Biochemist: How does a nanobody grip a surface where loop prolines, which have no hydrogen bond to donate, lie among charged side chains that are costly to strip of water? That is the problem at this site on limonene-1,2-epoxide hydrolase from Betaproteobacteria.

The target is: MSTELNKQVAREFFRRFDAKDIAGALATMTDDATWWLAGRPEAIPTAGVKTKAQIARVFQAMMDQLKDGLRMEVTGAIAEGDQVALEVVSHGELHNGRTYRNQYHVLVTVRDGKISAVKEYLDTQHVVEVWFTPQT

The starting nanobody is: QLQLVETGGGLVKPGGSLRLSCVVSGFPIILFLMAWVRQAPGKELEWVSSINSVLEDIYYEDSVKGRFTISTDNAKNTLYLQMSSLKPEDTAVYYCARQRPRTRIFDYWGQGTQVTVSS

This is the structural model for those sequences.
Amino acid sequence: MSTELNKQVAREFFRRFDAKDIAGALATMTDDATWWLAGRPEAIPTAGVKTKAQIARVFQAMMDQLKDGLRMEVTGAIAEGDQVALEVVSHGELHNGRTYRNQYHVLVTVRDGKISAVKEYLDTQHVVEVWFTPQT
Amino acid sequence: QLQLVETGGGLVKPGGSLRLSCVVSGFPIILFLMAWVRQAPGKELEWVSSINSVLEDIYYEDSVKGRFTISTDNAKNTLYLQMSSLKPEDTAVYYCARQRPRTRIFDYWGQGTQVTVSS
Repeated sequence: MSTELNKQVAREFFRRFDAKDIAGALATMTDDATWWLAGRPEAIPTAGVKTKAQIARVFQAMMDQLKDGLRMEVTGAIAEGDQVALEVVSHGELHNGRTYRNQYHVLVTVRDGKISAVKEYLDTQHVVEVWFTPQT
Repeated sequence: QLQLVETGGGLVKPGGSLRLSCVVSGFPIILFLMAWVRQAPGKELEWVSSINSVLEDIYYEDSVKGRFTISTDNAKNTLYLQMSSLKPEDTAVYYCARQRPRTRIFDYWGQGTQVTVSS
């Protein structure tokens, strides 16, 4: 069924990301794909709609700060039409000694066997604390 | 260690050029809105220019448009300000700062570097 294939497409992004294959994860996206990041821009400068090239720069900047990539596990998925909603958990250790451990709801739109849009919802307080707040 | 360290200031004649550098440690500048802010003697702080490297958005104060160019080298975590056609009114201490988007709030500052434009 097309919903089951759409779930496989969405899951494959996160499997590749988990394996530290960021280029491979990006390759599951269409060239014109968008990625929306939840948050208030005043606190989370990366918040809002990103092009594929822009989100690729965000991913690289995150990976550079992590000791051994970001583990990502899809813990649930539902699909209807061209959309897949995923429950995801993540875990990563930063070079600065912080631990990033988040929970996500990710709405993925699939077009022609590739991801064409992502809306990423998560614990934004944790994002601010780990990525955007200086250590004292 | 969180540090923003400006260099490249100096004395220059009107019409001259200088390139300011700000080496940042403690956070990756690509993820933030980075700014140059200046303070002339006896004057208030004045925002000069800002850059968001992810969005590729660049902003300039009107009086410096066409004369100043902000840029980054994200691999070196360094912010630059190329200043050309310098005028006496550009004389100021120039600070590198991290800016909160959609505000004029700057939450981390360097020590500043002096730029003096005089004949």

Structural biologist: The structures are computed, not measured, as is every verdict on whether binding rises, falls or holds. Numbering runs sequentially along each chain, with no antibody scheme.

Biochemist: What does R100I do in the binder's CDR3?

Structural biologist: The arginine only grazes target E42. By the model, the variant is more likely to bind, and it becomes the incumbent, the design to beat. Isoleucine rests against E42, and binder R98 gains contact with target P134. A close fit seems to matter more here than an opposite charge.

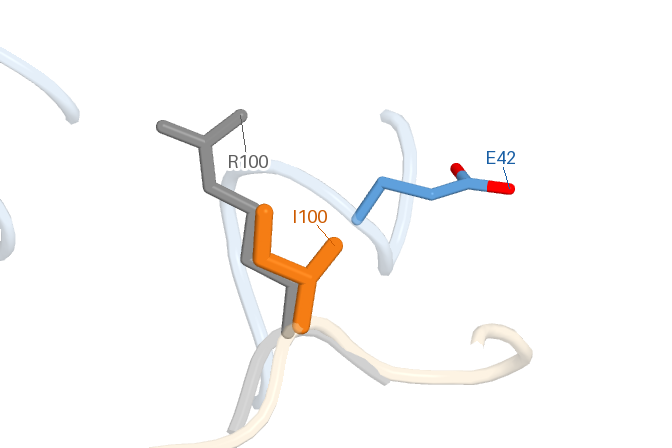
R100I beside target E42, with the old side chain gray, the new one orange and target residues blue. In every panel, a dashed line is a polar contact in that particular model; the text counts only contacts that most of the models share.

Biochemist: And R102H, in the same loop?

Structural biologist: R102 lies against target P41 and forms a salt bridge with E42. Predicted binding is about as likely with histidine, so the incumbent stays. The salt bridge goes but the P41 contact survives, suggesting that the proline is the more important partner.

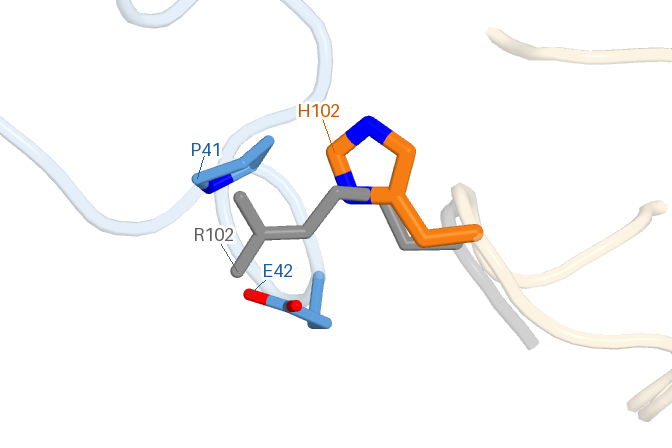
R102H with target P41 and E42.

Biochemist: Between those positions, what about P101H?

Structural biologist: Binder P101 nestles against target P41, E42 and P45. The model makes this variant far less likely to bind. Histidine keeps only E42, and binder R102 loses P41 too, so the loop probably forfeits its hold on both target prolines.

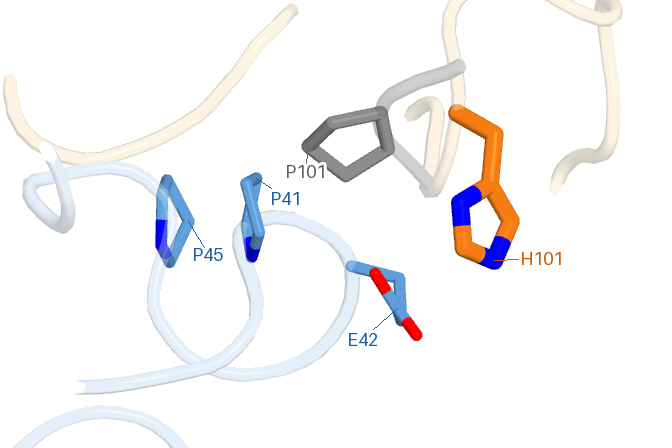
P101H with target P41, E42 and P45.

Biochemist: How does P101R fare against those same target residues?

Structural biologist: Its computed chance of binding is about unchanged, and proline stays. Arginine touches target P41 and P45 and hydrogen-bonds to the backbone of P45 and A47. Unlike histidine, it still covers the prolines, which may be why it is tolerated.

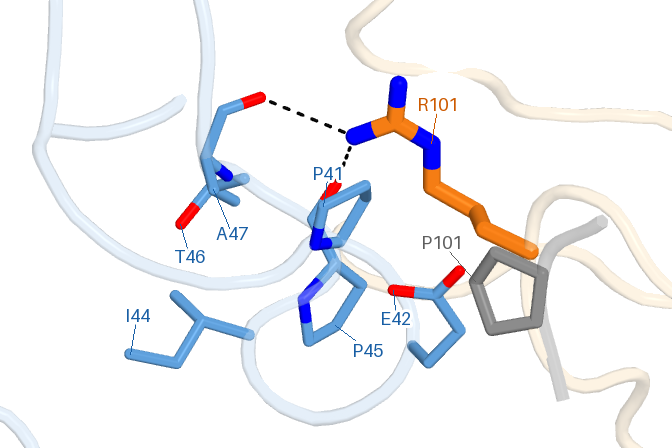
P101R with target P41, E42, P45 and A47.

Biochemist: Binder I100 leans on target E42. What happens with I100H?

Structural biologist: Binding becomes far less likely in the model. Histidine keeps that contact and adds a hydrogen bond to the E42 backbone, yet binder P101 loses target P41 and binder R98 loses target P134. Accommodating the ring may unsettle the rest of CDR3.

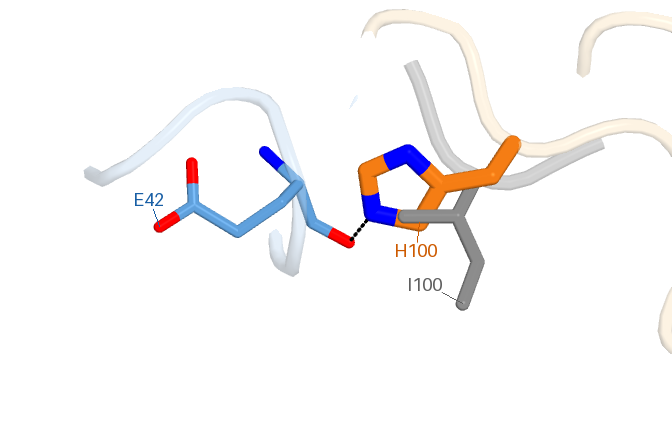
I100H beside target E42.

Biochemist: What about Y108E, at the end of CDR3?

Structural biologist: The tyrosine sits against target P134. This variant is predicted to be less likely to bind. Glutamate finds no lasting contact, presumably because a carboxylate prefers water to a nonpolar proline ring.

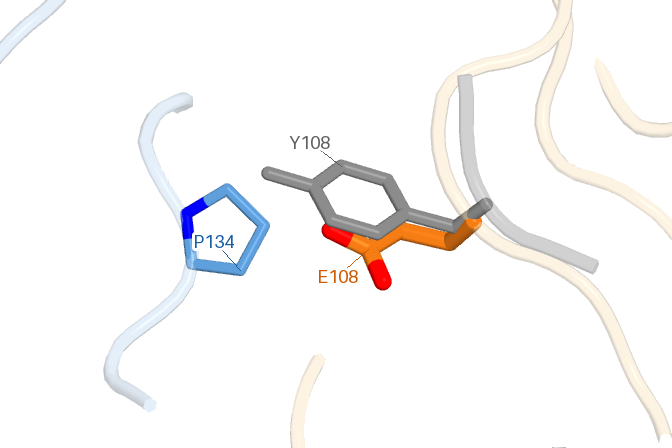
Y108E beside target P134.

Biochemist: And R102G, removing the side chain that meets target P41 and E42?

Structural biologist: The model rates it less likely to bind. Glycine holds neither partner. Since histidine is tolerated without the salt bridge, losing P41 is the likelier cause, perhaps along with added loop flexibility.

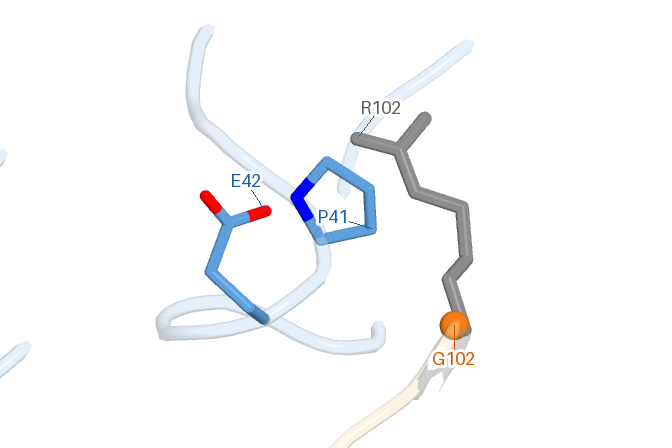
R102G with target P41 and E42.

Biochemist: What if R102S puts a serine opposite that pair?

Structural biologist: It too is less likely to bind than the incumbent, by the model. Serine makes no stable target contact either. It lacks glycine's unusual flexibility, so insufficient reach is the simpler explanation for both.

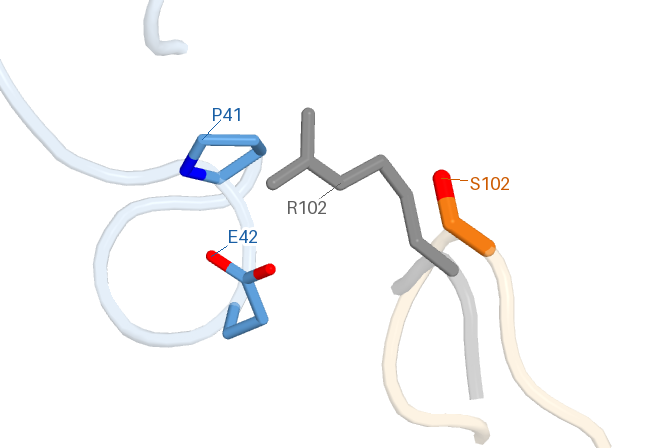
R102S with target P41 and E42.

Biochemist: Back at the tyrosine on target P134, how does Y108I do?

Structural biologist: The predicted likelihood of binding holds roughly level, and tyrosine stays. Isoleucine only brushes P134, while binder V54 shifts contact from target Q54 to R57. Set beside glutamate, this suggests that nonpolar character matters more than an aromatic ring.

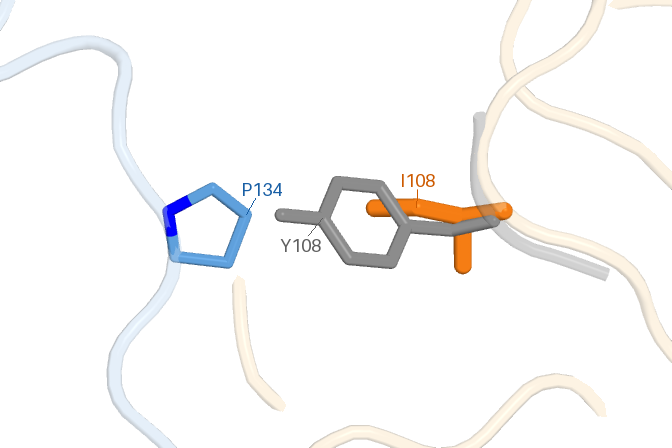
Y108I beside target P134.

Biochemist: And I100L, swapping the isoleucine against target E42 for its isomer?

Structural biologist: That variant is far less likely to bind, by the model. Leucine hardly reaches E42. Isoleucine branches nearer the backbone, which may fit the space or steady the loop, though the contacts alone don't explain so large a drop.

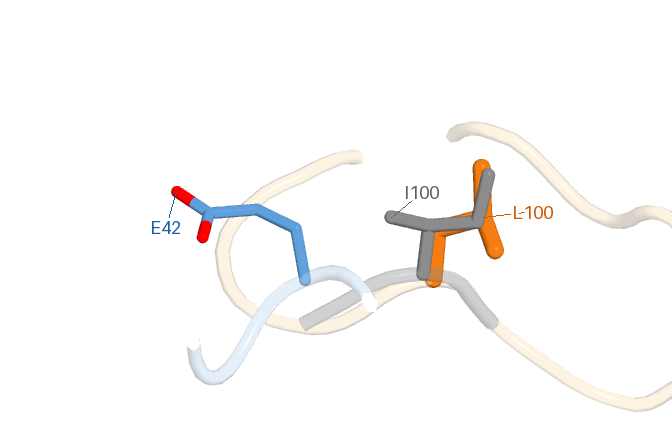
I100L beside target E42.

Biochemist: Moving to CDR2, what does V54Q do?

Structural biologist: Binder V54 touches Q54 and V58 on a target helix, and its backbone hydrogen-bonds to target R57. The prediction is that binding becomes far less likely. Glutamine keeps the backbone bond but trades those side-chain contacts for target T46, and CDR3 loses contacts too. The helix seems to suit a compact, nonpolar partner.

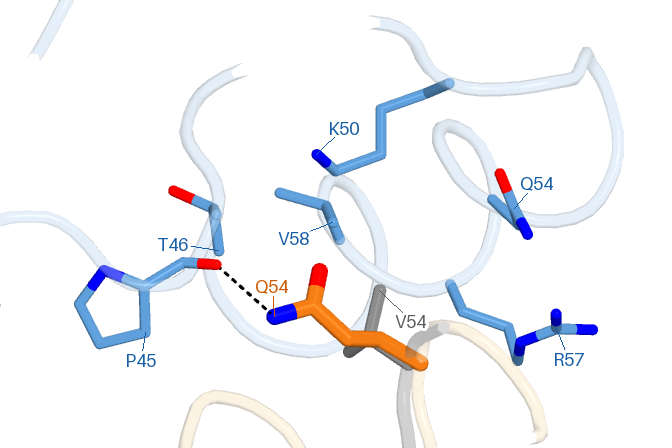
Binder V54Q with target T46, Q54, R57 and V58.

Biochemist: And N52L, also in CDR2?

Structural biologist: The asparagine just skims target P45. With leucine the model finds binding more likely, so R100I+N52L becomes the incumbent. Leucine settles against P45, plausibly covering the ring without the cost of burying an amide. Binder I30, V54 and L55 also gain contacts with target A61, R57 and Q54, respectively, although V54 leaves target Q54.

The hydrogen bond from binder R98 to the target F132 backbone disappears. It also vanishes in the neutral and poorer variants so far, so its loss says little about outcome.

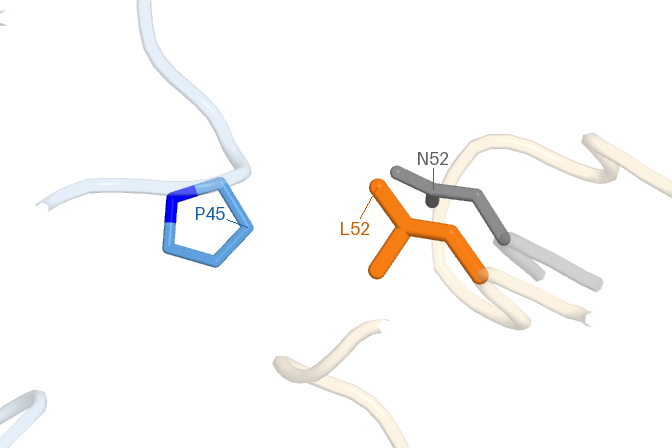
N52L beside target P45.

Biochemist: Binder R102 still meets target P41 and pairs with E42. What about reversing its charge with R102E?

Structural biologist: The variant is modelled as about equally likely to bind, and arginine stays. Glutamate brings a like charge near E42 but retains P41. Across the substitutions here, reaching that proline appears to count for more than charge.

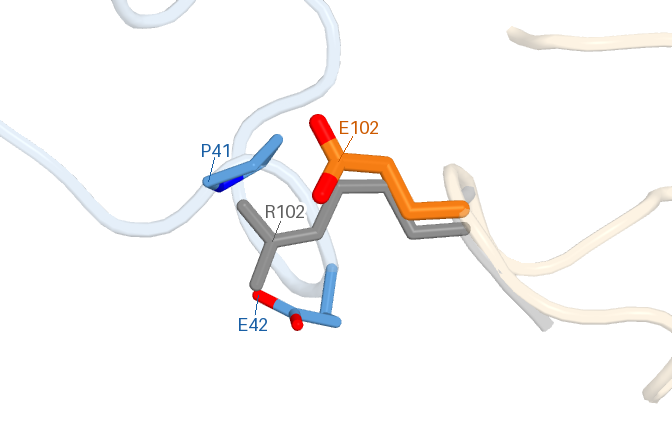
R102E with target P41 and E42.

Biochemist: In CDR1, how does F32R turn out?

Structural biologist: Binder F32 lies against target F132. Arginine leaves the design less likely to bind, according to the model. It still touches F132 and hydrogen-bonds to its backbone, while binder L55 loses a backbone bond to target Q54. The new bond probably fails to repay replacing an aromatic partner with a charged one.

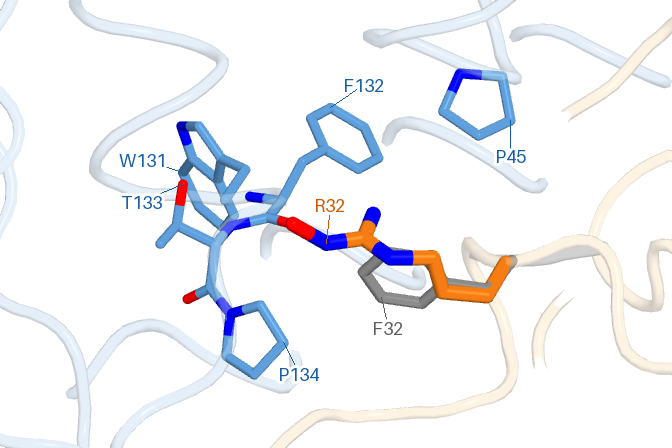
F32R with target P45, W131, F132 and P134.

Biochemist: What about R98K, at the base of CDR3?

Structural biologist: In the incumbent, R98 contacts target P134. The lysine variant is more likely to bind, by the model, and is carried forward. Lysine keeps P134, binder F32 now reaches it too, and framework L2 gains target T136, although binder L55 loses its backbone bond to target Q54. The smaller charged group may let its neighbors close around this target loop.

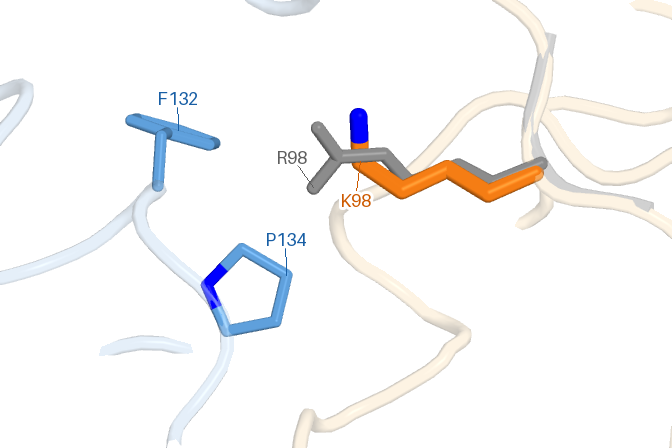
R98K with target F132 and P134.

Biochemist: And E56Y in CDR2?

Structural biologist: Binder E56 rests against target R57 and forms a salt bridge with it. The computed likelihood of binding scarcely moves, so glutamate stays. Tyrosine keeps the contact without the bridge, and binder F32 loses target P134. An aromatic ring against arginine may compensate for the lost charge pair.

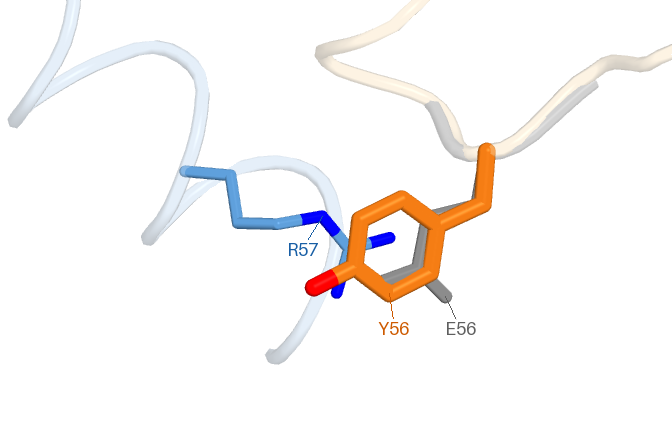
E56Y beside target R57.

Biochemist: Which design comes out best overall?

Structural biologist: R100I+N52L+R98K, which is predicted to be far more likely to bind than the start and has a confidently modelled interface.

Its sequence is: QLQLVETGGGLVKPGGSLRLSCVVSGFPIILFLMAWVRQAPGKELEWVSSILSVLEDIYYEDSVKGRFTISTDNAKNTLYLQMSSLKPEDTAVYYCAKQIPRTRIFDYWGQGTQVTVSS

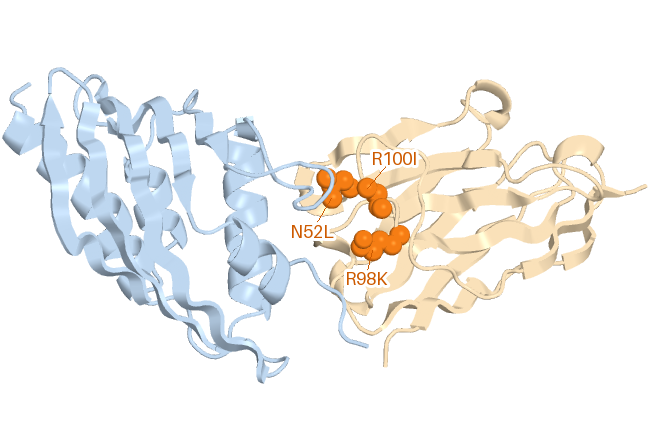
The final complex, with the target pale blue, the binder pale orange and the side chains that differ from the start as orange spheres.

Biochemist: So what does this target want from a binder?

Structural biologist: The predictions favor close, largely nonpolar contact with its proline-bearing loops. Against target P41, E42 and P45, they favor leucine at binder position 52 and specifically isoleucine at 100. Position 101 should cover both prolines, as proline or arginine does, and 102 should be long enough to reach P41, whatever its charge.

Around target F132 and P134, they favor phenylalanine at binder position 32, lysine over arginine at 98, and tyrosine or isoleucine at 108. Against the target helix they prefer a compact valine at binder position 54, while 56 accepts glutamate or tyrosine.

On the binder, they argue against histidine at 100 or 101, leucine at 100, glutamine at 54, very short residues at 102, arginine at 32 and glutamate at 108. An added hydrogen bond or a salt bridge appears to be worth less here than a side chain that fits and preserves its neighbors' contacts.